The target was a bacterial HypC/HybG/HupF family hydrogenase formation chaperone.

Target sequence: MCLGLPGEVVEWLERDPLFARAEIRFGGVRKVCHMACVPEAEVGDYVIVHAGIAICRVQPDQVTGPSSDVAPEPNAGEESTL

Starting minibinder sequence: SDAAYVAAVARFLEGEEIEGGSAKARLLRRSKELMFVYISRIQEVIAELRAGDEERERDLRLELRGLMPVLRRFFSSYMEERNA

Predicted starting complex, target first:
């Protein structure tokens, strides 16, 4: 329930410092994640995500092997919300 | 403390009623919704820290250190917009 998932920033959707959002790829799955904690991340960077929030950037060599296709944890809220 | 601050922000936002369909009203509601995403995660992190899991303590503290400034800036910005 508490595992942070590594993912790759694919596309920035909104750059506002507070409403920051980007599409993150977790293996074969893409999800929109909140990016206000990592405003300096760029497309191609890797981030650790928990509960739809990107917490920190990580180096590509710090992620486990090729992209892991791990199913997202169920959330109480809607994953498409802002 | 961080716990007291987050609880106070959550209590204030729960009492907020943002009515209407104006662009400002929609922005404030979107802001409130997103702040609750951060509040919810922060409260989980604080609860796990209080449970005393030594293995996770360092990672939880680092996460809290990243989340708290975002919530503080977000709430400050919300109040500026609300009062403008």
């Amino acid at each position: 329930m508490c595992l942070g998932l590594p993912g790759e920033v694919v596309e920035w959707l909104e750059r506002d410092p507070l409403f920051a959002r980007a599409e993150i790829r977790f293996g074969g799955v893409r999800k929109v994640c909140h990016m206000a904690c990592v405003p300096e991340a760029e497309v191609g960077d890797y981030v650790i995500v928990h509960a739809g929030i990107a917490i920190c950037r990580v180096q590509p060599d710090q992620v486990t092997g090729p992209s892991s296709d791990v199913a997202p944890e169920p959330n109480a809220g809607e994953e498409s919300t802002l | 403390s961080d716990a007291a601050y987050v609880a106070a922000v959550a209590r204030f936002l729960e009492g907020e009623e943002i009515e209407g369909g104006s662009a400002k009203a929609r922005l404030l509601r979107r802001s409130k919704e997103l702040m609750f995403v951060y509040i919810s995660r922060i409260q989980e992190v604080i609860a796990e820290l209080r449970a005393g899991d030594e293995e996770r303590e360092r990672d939880l503290r680092l996460e809290l250190r990243g989340l708290m400034p975002v919530l503080r800036r977000f709430f400050s910005s919300y109040m500026e917009e609300r009062n403008a």

All structures and binding outcomes described here were computed rather than measured.

With G66S and R73W, the first candidate was predicted to rank far below the starting design, which served as the baseline. Both positions lay on the binder's helix 3, where G66 had grazed target C37 and R73 had packed against target L18. The candidate could not be placed reliably on the target, so its contacts were unknown, and neither mutation could be blamed alone.

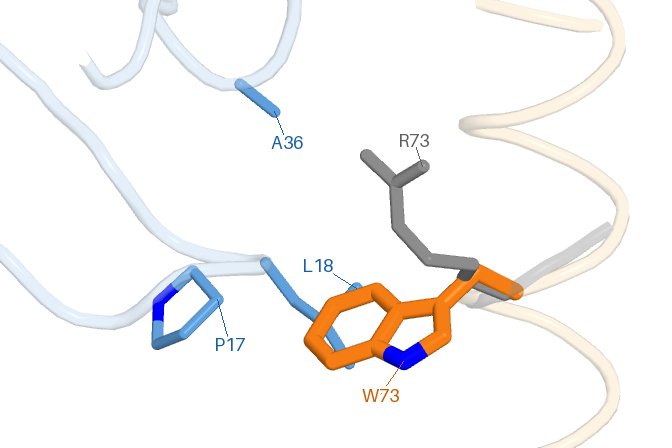
R73W laid onto the baseline's pose, with the old side chain in gray, the new one in orange and target P17, L18 and A36 in blue. Only one of the repeated predictions is pictured each time, with dashes for its possible hydrogen bonds; the text goes by what most predictions agree on, which may be fewer bonds.

For E63D with L67M, the computed binding verdict was strongly unfavorable. On the baseline's helix 3, E63 had rested against target I55, and L67 against both I53 and I55. No dependable pose emerged for the candidate. A shorter acid may have fallen short of this hydrophobic patch, or flexible methionine may have fitted it less well than leucine.

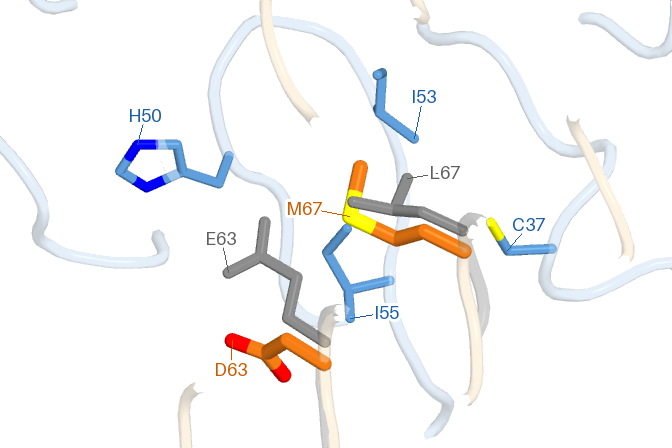
L67M and E63D laid onto the baseline's pose, near target C37, H50, I53 and I55.

Once the binder acquired R56A, the complex was predicted to be more stable. R56, on helix 3, had made no consistent contact, whereas A56 brushed target M1 and the binder's pose shifted. So light a contact hardly explained the gain, though removing a long, charged side chain may have let the binder settle differently. This candidate became the baseline.

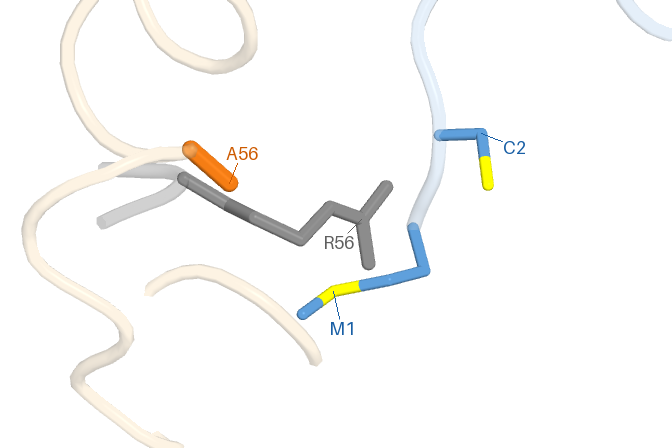
R56A beside target M1 and C2.

For the candidate with L34Y and Y38I, expected binding was much weaker than the baseline's. On the binder's helix 2, L34 had packed against target F19 and H34, and Y38 against target I53. The new complex was too uncertain to inspect. Enlarging one side chain while shrinking another a turn away could have spoiled the fit of this helix face, but the two effects were not separated.

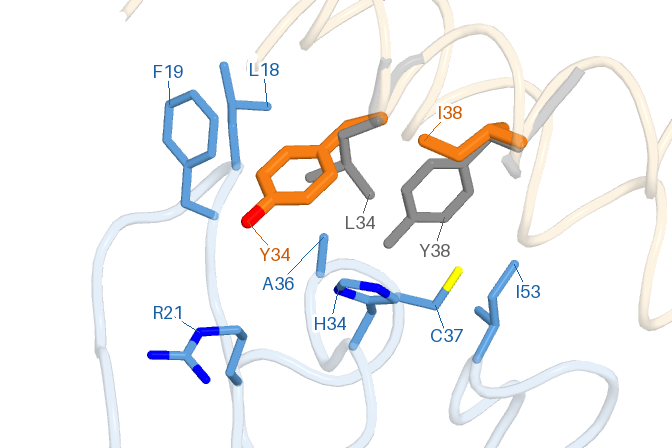
L34Y and Y38I laid onto the baseline's pose, with target residues including F19, H34 and I53.

Under E63V, the modelled interface became far weaker. Binder E63 had lain against target I55, and although valine might seem a natural partner for isoleucine, the candidate had no reliable pose. Valine is short, branched near the backbone and less suited to helices, so lost reach or a less stable helix 3 may have been responsible.

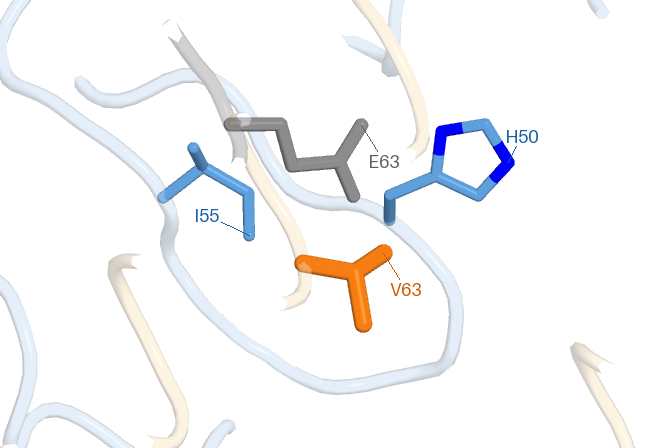
E63V laid onto the baseline's pose, beside target H50 and I55.

With D53F in place, predicted binding was much weaker than for the baseline. D53 sat in a binder loop and had only skimmed target M1, and the candidate's position on the target was unresolved. The old contact did not account for such a loss. Aspartate often stabilizes turns, so a bulky aromatic replacement may have disturbed the loop itself.

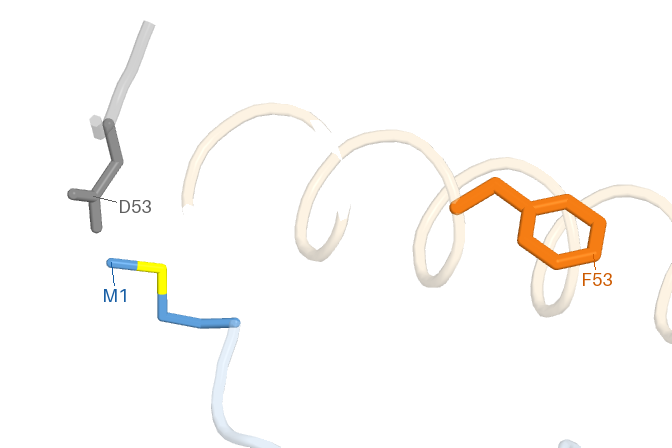
D53F laid onto the baseline's pose, near target M1.

With F74D, the binder was predicted to rank far below the baseline. F74, on helix 3, had packed against L18 and F19 in a target loop. No trustworthy pose was found with aspartate there. A short, charged side chain that prefers to stay hydrated was probably a poor match for these two hydrophobic residues.

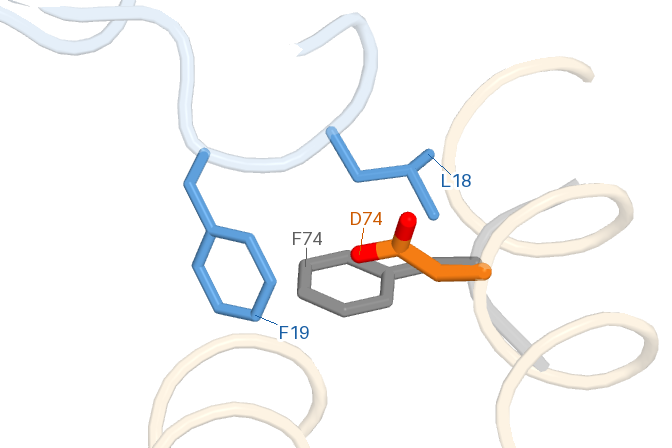
F74D laid onto the baseline's pose, next to target L18 and F19.

For V37Y, the predicted verdict on binding was strongly unfavorable. Binder V37, on helix 2, had sat against I53 in a target strand, and the candidate could not be positioned with confidence. Binder Y38, R41 and L67 had gathered around the same isoleucine in the starting design, so there may have been little room for a tyrosine ring.

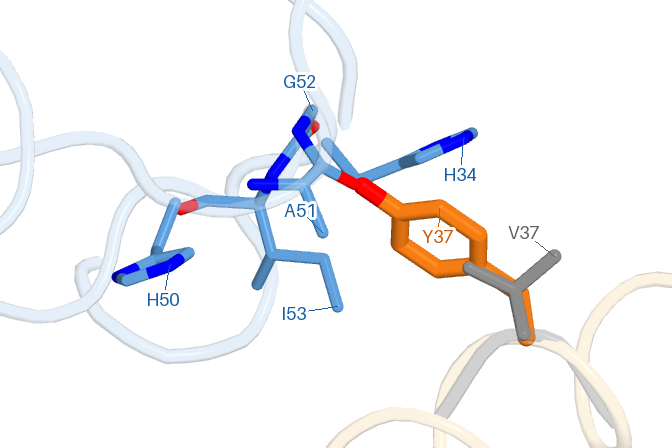
V37Y laid onto the baseline's pose, with target H34, H50, A51, G52 and I53.

When the binder took on Y38K, the modelled complex was far less stable. Y38 had offered target I53 a broad aromatic surface from helix 2, while the lysine's contacts could not be established. Its narrow chain and charged tip probably covered the isoleucine poorly. A need for the ring would also fit the earlier candidate containing Y38I.

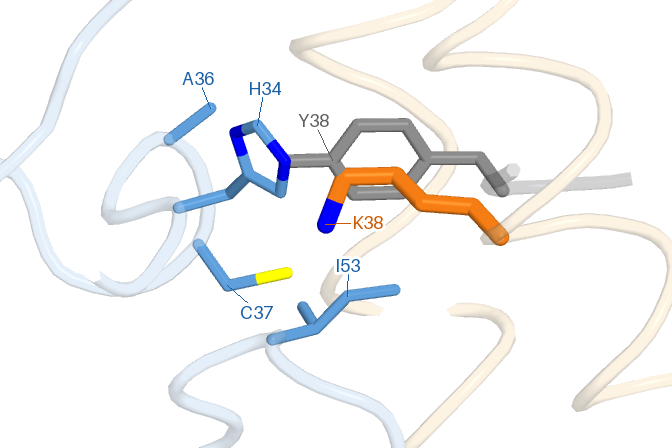
Y38K laid onto the baseline's pose, near target H34, A36, C37 and I53.

For the candidate with L62E and G66K, binding was expected to be stronger than the baseline's. On helix 3, neither leucine nor glutamate at position 62 kept up any contact with the target. Where G66 had only grazed target C37, K66 hydrogen-bonded to its backbone and packed against both C37 and I55. Lysine's long hydrocarbon stem and terminal amine suit that double role, making it the likelier contributor, although it was not tested alone. Both mutations joined R56A in the baseline.

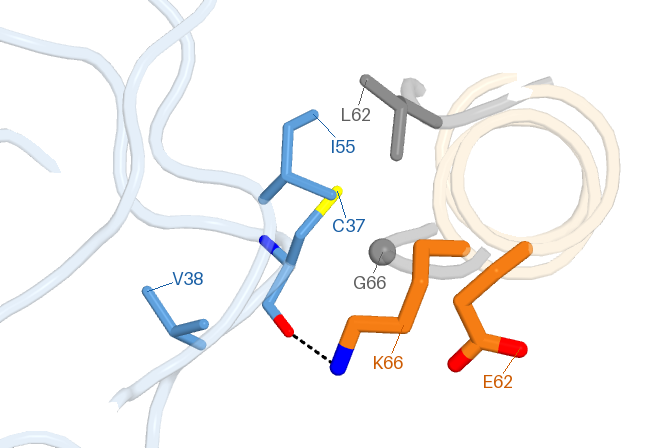
G66K and L62E with target C37, V38 and I55.

Under E48D and D59A, the interface was predicted to become much weaker. E48, on helix 2, had no lasting contact with the target, but D59, on helix 3, had leaned on target L3. The candidate gave no dependable pose. Alanine may have given up the L3 contact, or aspartate, a poorer helix former than glutamate, may have unsettled helix 2.

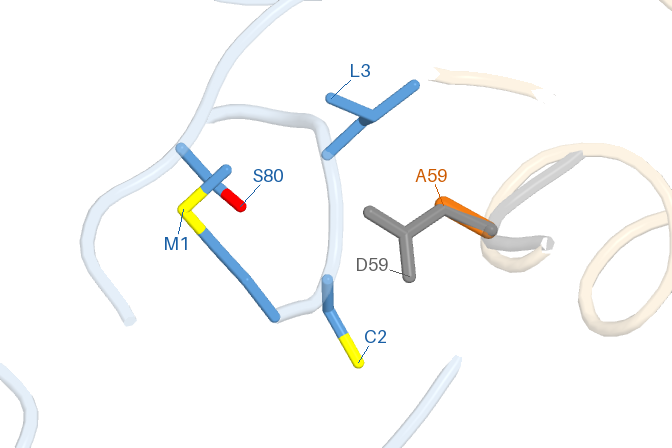
D59A laid onto the baseline's pose, with target M1, C2, L3 and S80.

With S31L in place, computed binding was far weaker than for the baseline. S31, on helix 2, had made glancing contact with target F19. Leucine could in principle pack well against that ring, yet the binder could no longer be placed reliably, suggesting that the space suited only a small side chain.

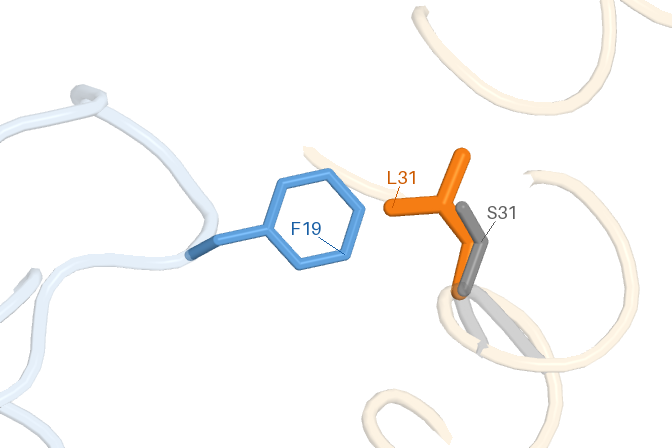
S31L laid onto the baseline's pose, beside target F19.

With F74L, the binder was predicted to rank above the baseline. F74 had reached both target L18 and F19, whereas L74 packed against L18 alone. Elsewhere on helix 3, K66 gained a hydrogen bond to the backbone of target I55, and V70 lost its contact with target C37. Unlike aspartate, leucine kept the position hydrophobic, and its smaller size may have let the helix seat better. F74L was carried into the baseline.

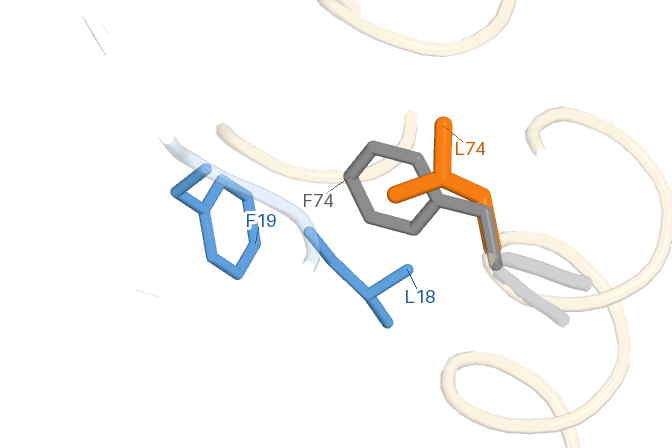
F74L next to target L18 and F19.

For E63M with R73G, the computed verdict was strongly unfavorable. Binder M63 packed against target H50 rather than I55, which E63 had contacted, and G73 kept only a trace of the arginine's contact with target L18. Binder R41 also lost its packing against target A51. The redirected side chain, the loss of cover on L18 or glycine's tendency to loosen helices could each have contributed.

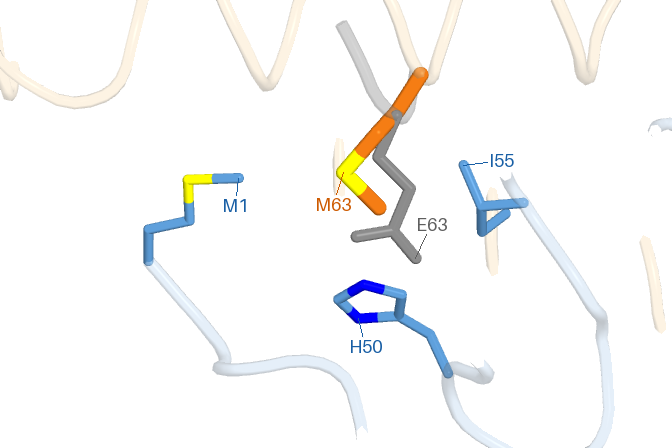
E63M with target M1, H50 and I55.

Once the binder acquired D59V and R73L, the complex was predicted to be much less stable. Binder D59 had hydrogen-bonded to the backbone of target M1 and packed against M1 and L3, but V59 held no consistent contact. L73 still lay against target L18, as arginine had. This pointed to the lost hold on the target's N-terminus, in keeping with the candidate containing D59A, although neither isolated position 59.

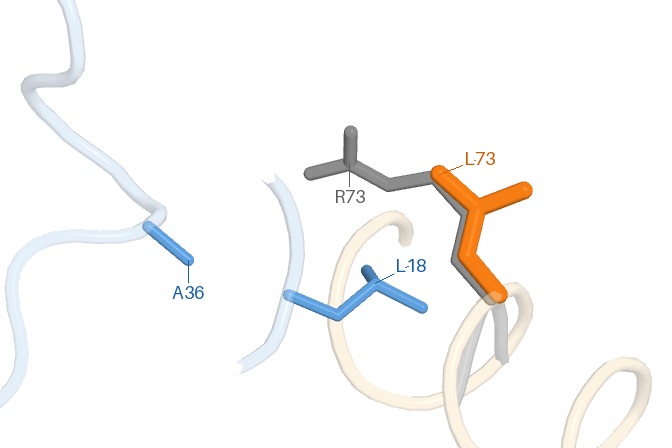
R73L beside target L18 and A36.

For the R41H candidate, expected binding was far weaker than the baseline's. From helix 2, R41 had hydrogen-bonded to target H50 and packed against H50, A51 and I53, while H41 had no steady partner. The pose shifted, binder V37 came away from target I53, and binder K66 lost its hydrogen bond to the backbone of target I55. Histidine probably lacked the reach by which arginine helped hold both helices in position.

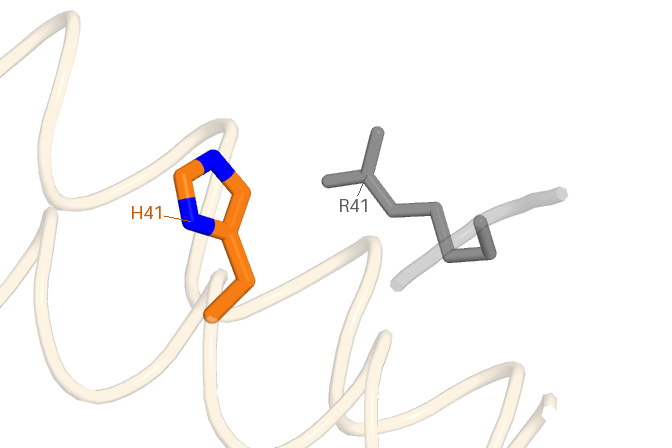
R41H with the old binder laid onto the new pose, where no target residue was close enough to draw.

Under L74R, the modelled interface became much weaker. Binder R74 kept the packing against target L18 and added hydrogen bonds to the backbones of target P17 and L18. Binder V70 regained target C37, but K66 lost its bond to the backbone of target I55. The added contacts did not explain the result. As with aspartate here, the cost of bringing a charge against a hydrophobic patch may have dominated.

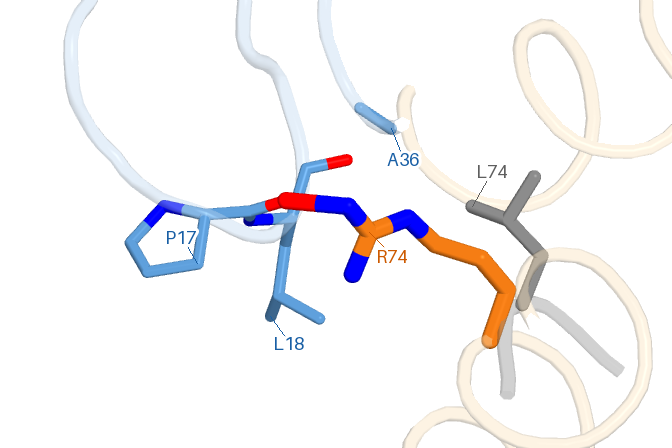
L74R with target P17, L18 and A36.

The best design overall was the baseline carrying R56A, L62E, G66K and F74L. It was predicted to bind far better than the starting design, and its interface was modelled with confidence.

Final sequence: SDAAYVAAVARFLEGEEIEGGSAKARLLRRSKELMFVYISRIQEVIAELRAGDEEAERDLREELRKLMPVLRRLFSSYMEERNA

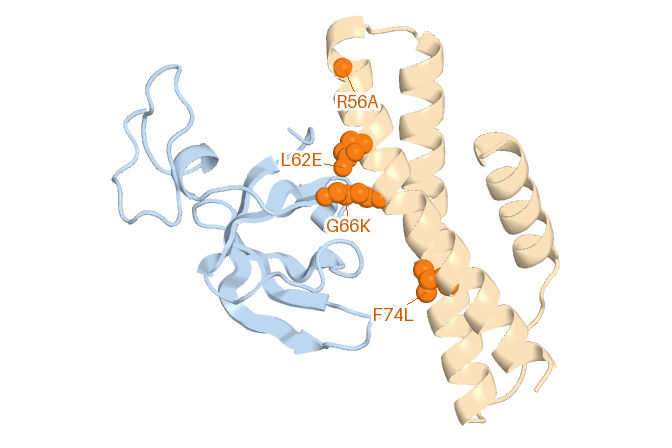
The whole final complex, with the target in pale blue, the binder in pale orange and side chains differing from the start as orange spheres.

The predictions favored a binder whose helices 2 and 3 closely covered target I53 and I55. On helix 2, that meant a compact V37, an aromatic Y38 and a long R41 able to hydrogen-bond to target H50. On helix 3, it meant glutamate rather than valine at 63, along with a hydrophobic L67 and a K66 that packed against target C37 and I55 while bonding to the I55 backbone. Positions 66 and 67 were varied only alongside other mutations, so those preferences were less certain.

At the target's L18 and F19 loop, the favored design set binder L27, R30, a small S31 and L34 against F19, with R30 also forming a salt bridge to target E14. Binder R73 and L74 covered L18, and a medium-sized hydrophobic residue fared best at 74. Near the target's N-terminus, the predictions preferred alanine to arginine at binder position 56, and probably an aspartate at 59 to bond with the backbone of target M1.

The predictions argued against a charge at binder position 74, bulky replacements at 31, 37 or the loop position 53, a shorter side chain at 41 or 63, and loss of the ring at 38. They appeared to favor a close fit in size and shape over simply adding hydrophobic surface or hydrogen bonds.